# Tuning a helical minibinder against a Flavobacterium lipoprotein

The target is a lipoprotein from Flavobacterium, possibly just one domain of it. Its binding site is largely made of loops, with some helix and strand, and mixes aromatics, prolines and glycines with several charged side chains.

Target sequence: MKNGILYFTFLILFSCGNQPYELRFDKYEDLKETTNPRIKGWFPNIINSDSYDLRSDSHLNICDFVKFSYSENQSYDSIFLKNPKVTVASFQQKIKENENLKPKWFPNSEEINLNDFEIVLADGFDVARKKSTKEIFCICNPYRFPIR

Starting minibinder, 76 residues: SVDRMHYAVLSLILAFYIYAKWDYGDDEEKMAYVERLLRELSRRAKDIVAAGGPDAEEQLRALYAEVAREMDKFAQ

Here is the predicted structure of the unmutated complex.
Amino acid sequence: MKNGILYFTFLILFSCGNQPYELRFDKYEDLKETTNPRIKGWFPNIINSDSYDLRSDSHLNICDFVKFSYSENQSYDSIFLKNPKVTVASFQQKIKENENLKPKWFPNSEEINLNDFEIVLADGFDVARKKSTKEIFCICNPYRFPIR
Amino acid sequence: SVDRMHYAVLSLILAFYIYAKWDYGDDEEKMAYVERLLRELSRRAKDIVAAGGPDAEEQLRALYAEVAREMDKFAQ
């Protein structure tokens, strides 16, 4: 038996970043139960059991977009209270830099505003919440990752 | 390019860290090990970029493979 999964992962990652990886989980438990570390690393660990309809669109070596829904605002209130703020301008810039790769389900930069969104940095992701629709949108930000 | 490969290394380092938090976040010893390892790998990537040698991209590709091997070892 060969290490085919590891081998395929290396080949994909060493390609010139050409194929997006789209992942989708209907329920939190489906994500929680996966044993593939390459999948879990693309979904921020702030995601909790109140969450559903989770998705990731990863463009290897370039960016990772994440979206999920949740049932109750209080389930995520502490994440947005205790983590450092990210400015609307910074988040908009990140979207604009990657607009050619952005999936349709991720908001355009002009849709991000202070009235509808609160944005924090959590474990290497810029994390934006739209409380009115109970949706969270994340962009991977490895240059802001806190490991020194 | 060197910049693209540097980003790729840092992205895999982040993915490794997040995976560790998912499965071992309550294990202080394992998390301390992961953080120490990833700090060193991140420093090596930064040093390769800063040195700017003609083989920087190749060195970053080798480092990427090393991060992937460490991730697979940890997952066992």

All structures and outcomes here are computed predictions about the interface, not measurements. Each trial modifies the best design so far, the incumbent. Substitutions always refer to the binder.

## The end of helix 1 and the flanking helices

Trial 1, W22Y with D72I, is a large predicted loss for binding. In the incumbent, W22 lies against target Y28, L31, P44 and I47, among others, and hydrogen-bonds to the backbone of target K40 and F43. Binder D72 pairs with target R38. The variant cannot be placed reliably, so the smaller ring and the missing charge are both suspects.

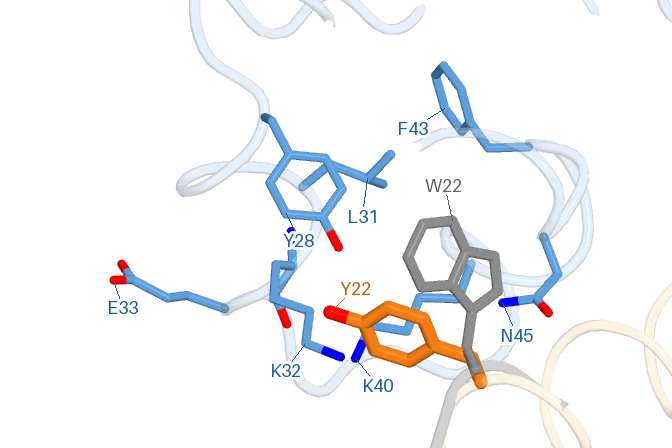
W22Y overlaid on the incumbent's pose near target Y28, K40 and F43, with the old side chain gray, the new one orange and target residues blue. Only one of the repeated predictions is pictured each time, with dashes for its possible hydrogen bonds; the text follows the consensus of the predictions, so the two can differ.

Trial 2, D23E with R39Y, likely leaves complex formation about unchanged, and the incumbent stays. Binder E23 preserves the salt bridge to target K40, suggesting that a longer acid fits. Binder Y39 keeps the contact with target I147 but gives up arginine's packing and backbone hydrogen bond with target R148, which therefore look dispensable.

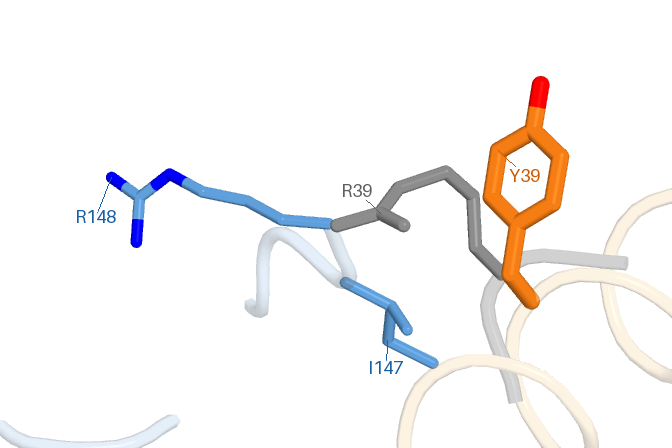
R39Y beside target I147 and R148.

With the incumbent as the baseline, D23Y and R61A in trial 3 sharply lower predicted affinity. No dependable binding geometry emerges. Binder R61 has no steady target partner, whereas D23 pairs with target K40. Removing that acid is the more obvious explanation, although R61A could act through the binder's fold.

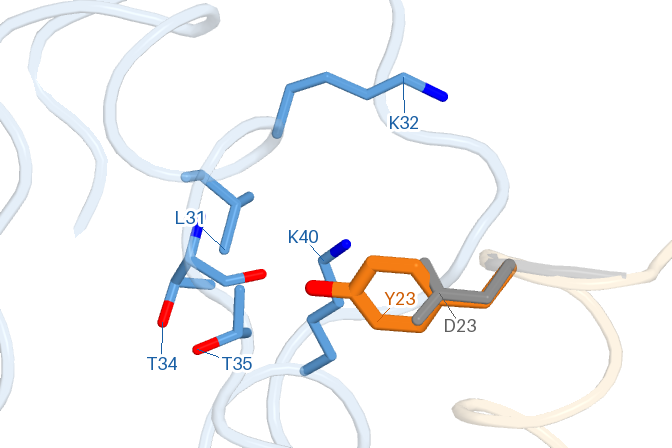
D23Y overlaid on the incumbent's pose near target K32 and K40.

Trial 4, W22E with L38Y, is a major loss for modelled binding and leaves the binder's position uncertain. Glutamate puts a charge where tryptophan covers a largely hydrophobic patch, while tyrosine adds bulk where leucine meets target I147. Either could spoil the fit.

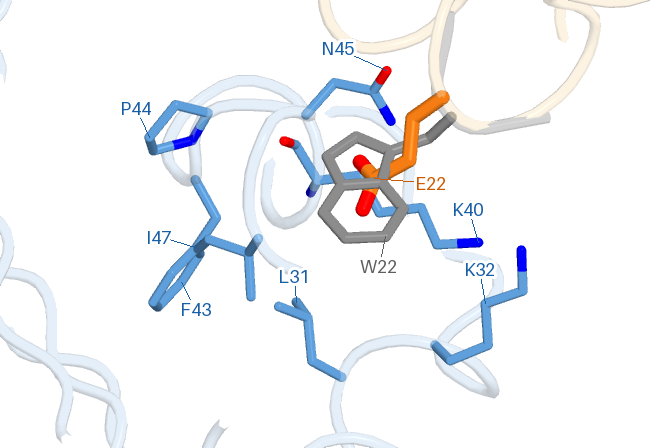
W22E overlaid on the incumbent's pose near target L31, P44 and I47.

Trial 5, S42Y with A68D, likely favors complex formation, and both substitutions are carried forward. Binder S42 has no steady contact, but Y42 reaches target F145 and hydrogen-bonds to the backbone of target Y143. Binder A68 only grazes target R38, whereas D68 forms a salt bridge and a backbone hydrogen bond with it. Helix 1 also gains packing on target F145 and P146. Both flanks appear better engaged, though their contributions cannot be separated.

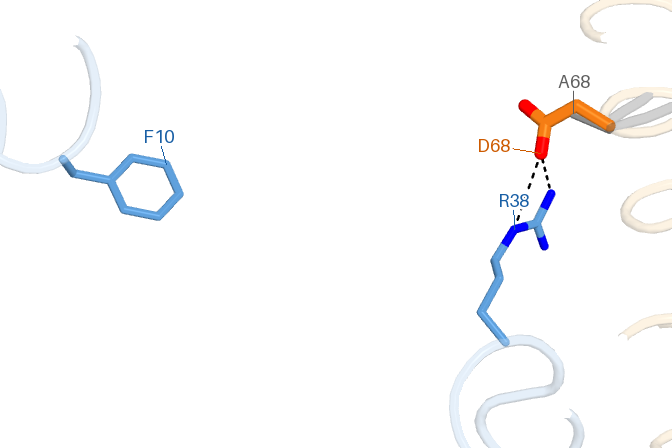
A68D beside target F10 and R38.

## The binding face of helix 1

Relative to the new incumbent, L14K and Y19I in trial 6 lower predicted affinity. At binder position 14, lysine keeps target G124 but trades P142 and P146 for C140 and F145. At position 19, isoleucine keeps target P37 and exchanges K40 for R38 and G41. Neighboring binder residues also lose contacts along the target's P142–P146 loop. A plausible cost is putting a charge against a surface better suited to leucine.

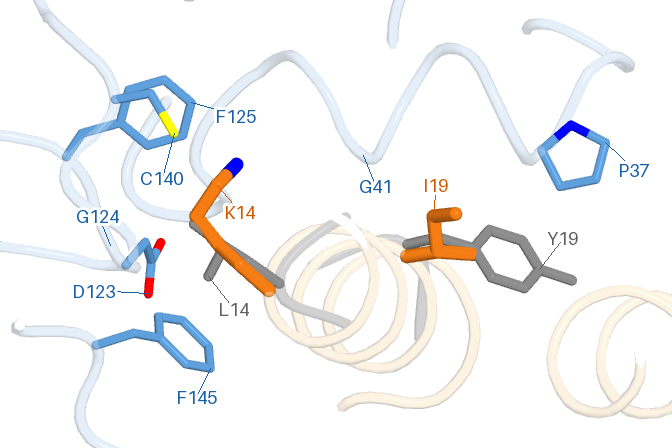
L14K and Y19I among target P37, G41, G124, C140 and F145.

Trial 7, I18L with A62E, is a large predicted loss for binding, with no convincing docked arrangement. Binder I18 fits against target G41, P44 and F125, while A62 has no regular partner. Leucine is similarly hydrophobic but branches differently, so shape may matter here. Alternatively, the new glutamate may disturb the binder itself.

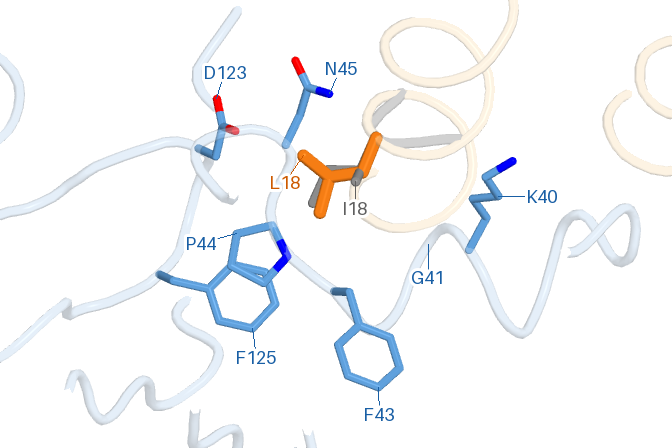
I18L overlaid on the incumbent's pose near target G41, P44 and F125.

Trial 8, Y19H with W22Y, likely disfavors complex formation strongly. Binder H19 holds target P37 but loses K40. Binder Y22 still touches target K40 and N45, yet loses packing on Y28, L31, P44 and I47, and its hydrogen bonding shifts from the K40 and F43 backbone to that of P44. Both pairings containing W22Y fare badly, which suggests that tyrosine cannot match the indole's reach.

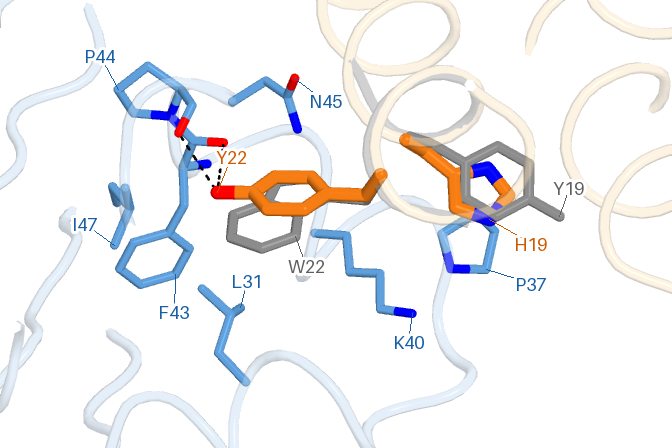
W22Y and Y19H among target P37, K40, P44 and N45.

Against the incumbent, R4Q and H6Y in trial 9 greatly reduce expected affinity. Binder R4 and H6 only brush target N61 and Y143, respectively, and the variant has no trustworthy placement. These light contacts do not explain so large a drop.

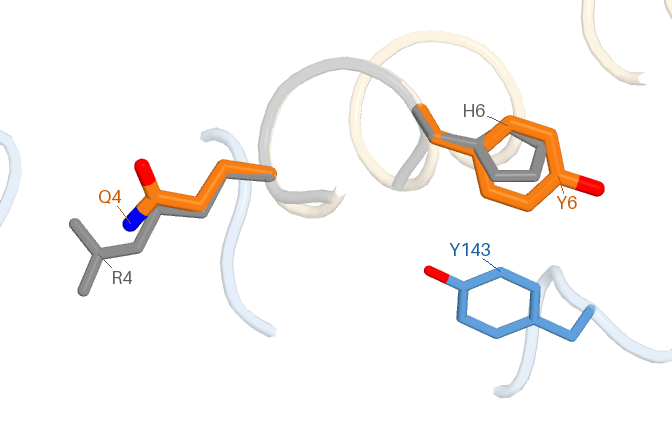
R4Q and H6Y overlaid on the incumbent's pose near target Y143.

## Around target G41 and the F145 loop

Trial 10, A15S with Y42N, is roughly binding-neutral in the prediction and is not kept. Serine sits against target G41 just as alanine does. Binder N42 loses tyrosine's interactions with target Y143 and F145 and merely skims I147, while binder A75 picks up target P37. The ring at position 42 seems replaceable, at least in this pairing.

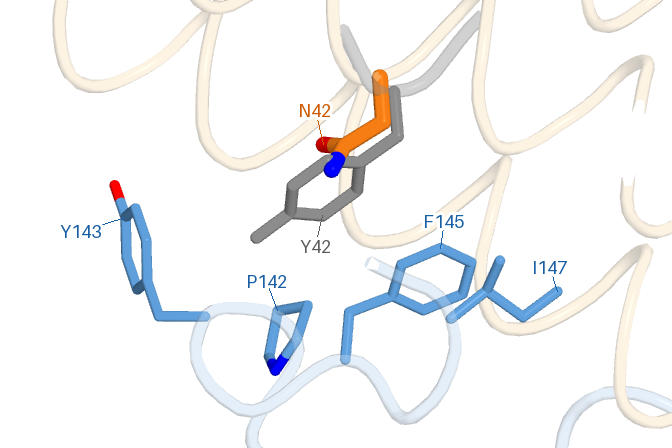
Y42N beside target Y143, F145 and I147.

Trial 11, A15L with Y17Q, likely works heavily against complex formation, and the binder finds no clear position. Binder A15 lies against target G41, where leucine may simply be too big. Glutamine also removes the aromatic ring resting on target P146 and I147, and aromatic faces are generally good partners for proline.

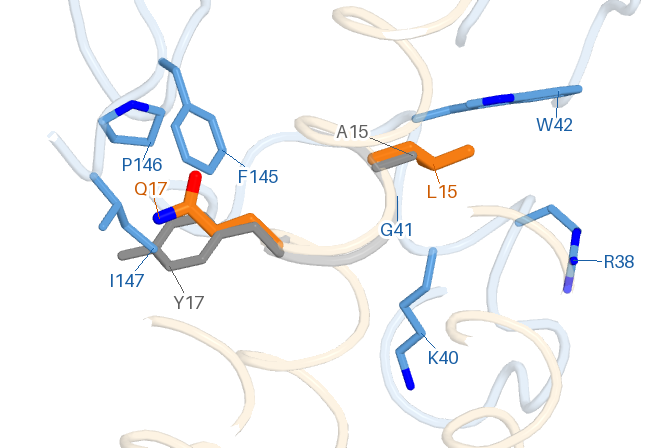
Y17Q and A15L overlaid on the incumbent's pose near target G41, P146 and I147.

Trial 12, S11A with I13P, is a severe loss for computed binding and gives no reliable complex. Binder S11 hardly reaches target P142, while I13 rests on target F145. Proline lacks the backbone NH that a helix needs, so distortion of helix 1 is a reasonable inference.

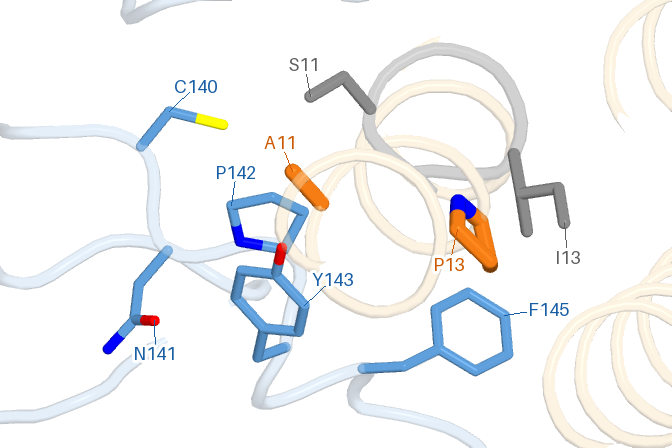
S11A and I13P overlaid on the incumbent's pose near target P142 and F145.

In trial 13, K21Q and L38D take predicted affinity far below the incumbent's, leaving the binding mode unresolved. Glutamine cannot preserve binder K21's salt bridge to target D123, and aspartate puts a charge where binder L38 meets target F145. Both an ion pair and a hydrophobic contact probably suffer.

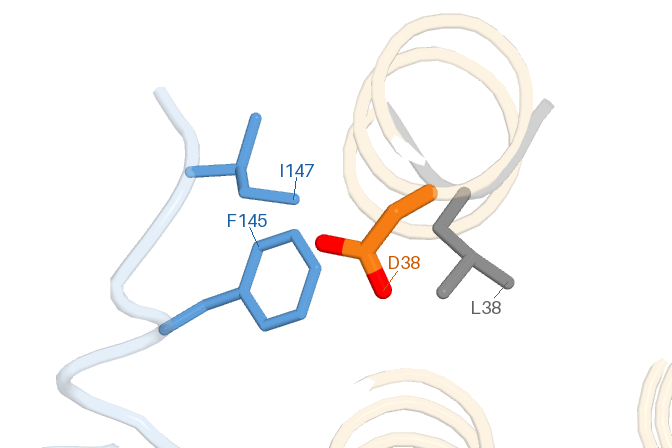
L38D overlaid on the incumbent's pose near target F145 and I147.

## The target's strands and nearby loops

Trial 14, Y7V with Y19D, likely disfavors complex formation by a wide margin. Binder Y7 spans target N61, I62, P142 and Y143 and hydrogen-bonds to the I62 backbone, while binder Y19 covers target P37 and K40. The variant's contacts are uncertain, but neither short replacement is likely to cover what a tyrosine does.

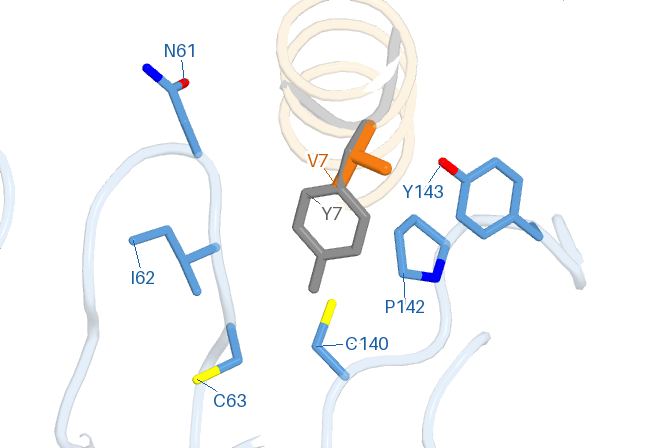
Y7V overlaid on the incumbent's pose near target N61, I62, P142 and Y143.

With the incumbent as the baseline, S11R and R36K in trial 15 raise predicted affinity, and both are carried forward. Where serine only grazes target P142, binder R11 lies against target W42 and C140, hydrogen-bonds to the G41 backbone and forms a salt bridge with D64. Arginine seems well suited, offering a long stem for packing and a charged tip for polar partners.

Binder Y7 also moves its hydrogen bond from target I62 to D64, and binder R4 and A15 gain packing on target N61 and W42, respectively. Binder position 36 has no steady target contact before or after. The contacts thus point toward S11R, although it is not tested alone.

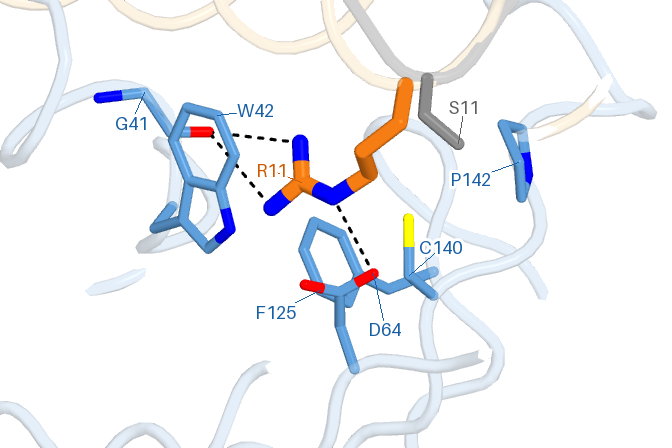
S11R among target G41, W42, D64 and C140.

Trial 16, R11S with D68S, is a large predicted loss for binding, without a well-defined complex. It removes the side chains that form salt bridges to target D64 and R38, along with arginine's packing on target W42 and C140. The starting design docks without either bridge, so their absence may not be the whole explanation.

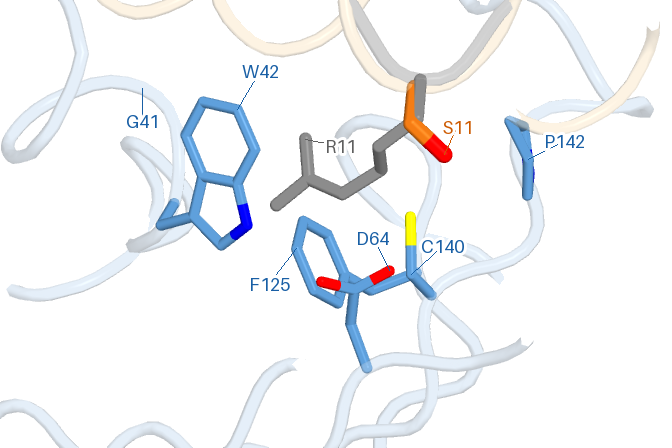
R11S overlaid on the incumbent's pose near target G41, W42 and D64.

## Helix 3 and the interface rim

Trial 17, E35Q with R61L, likely leaves complex formation essentially unaffected, so the incumbent stands. Binder Q35 touches target I147 as glutamate does, suggesting that this contact needs no charge. Binder L61 meets target F10 in place of arginine's glancing contacts with L13 and F14, with no evident net benefit.

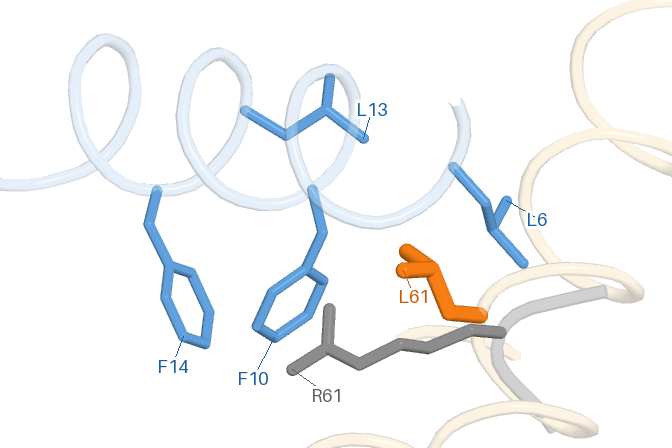
R61L beside target F10, L13 and F14.

In trial 18, H6L and M71W keep modelled affinity near the incumbent's and are not adopted. Leucine takes over histidine's contact with target Y143. Tryptophan retains methionine's contact with target R38 but loses P37, so the extra bulk appears to buy little.

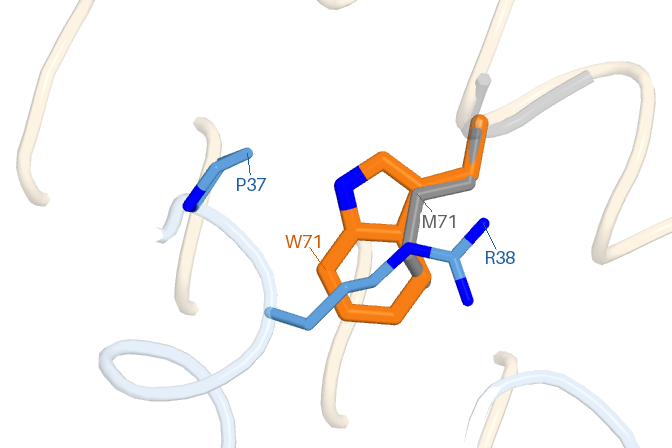
M71W beside target P37 and R38.

Trial 19, Y42F with D68L, is predicted to be about binding-neutral, and the incumbent stays. Binder F42 still meets target F145 but loses the hydrogen bond to the Y143 backbone. Binder L68 leaves target R38 for target Y7 and F10, while binder M5 and A8 gain target F14. New hydrophobic packing may offset the lost polar interactions.

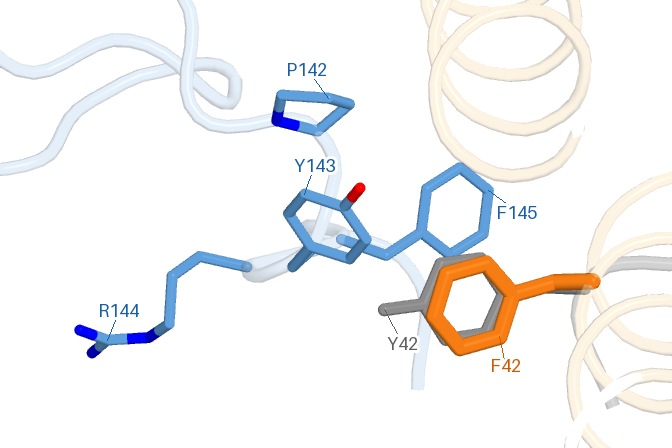
Y42F beside target Y143 and F145.

## The interface as a whole

The best design comes from trial 15 and carries S11R, R36K, S42Y and A68D. Its predicted binding is far better than the starting design's, and its interface is modelled with confidence.

Final sequence: SVDRMHYAVLRLILAFYIYAKWDYGDDEEKMAYVEKLLRELYRRAKDIVAAGGPDAEEQLRALYAEVDREMDKFAQ

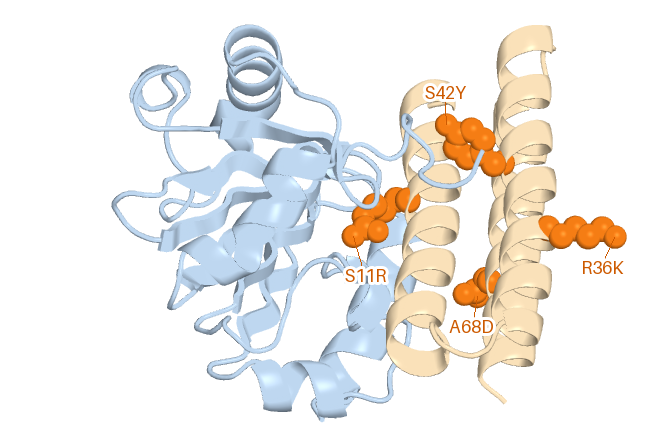
The final complex, with the target pale blue, the binder pale orange and side chains that differ from the start as orange spheres.

Because substitutions come in pairs, preferences at single positions remain inferences. The predictions favor an interface carried by binder helix 1: tryptophan at 22 for broad packing and backbone hydrogen bonds, tyrosines at 7, 17 and 19, aliphatic residues at 13 and 14, isoleucine at 18, and something small at 15. They also favor matched charges, with binder R11 facing target D64, binder K21 facing target D123, and either acid at binder position 23 facing target K40.

The flanks look more permissive. Binder position 42 accepts tyrosine, phenylalanine or asparagine in the pairings tried, and position 68 can offer either an acid to target R38 or a leucine to nearby target aromatics. The predictions argue against shrinking the aromatics of helix 1, crowding position 15, putting charges at hydrophobic positions 14 and 38, removing helix 1's salt bridges, or interrupting that helix with proline.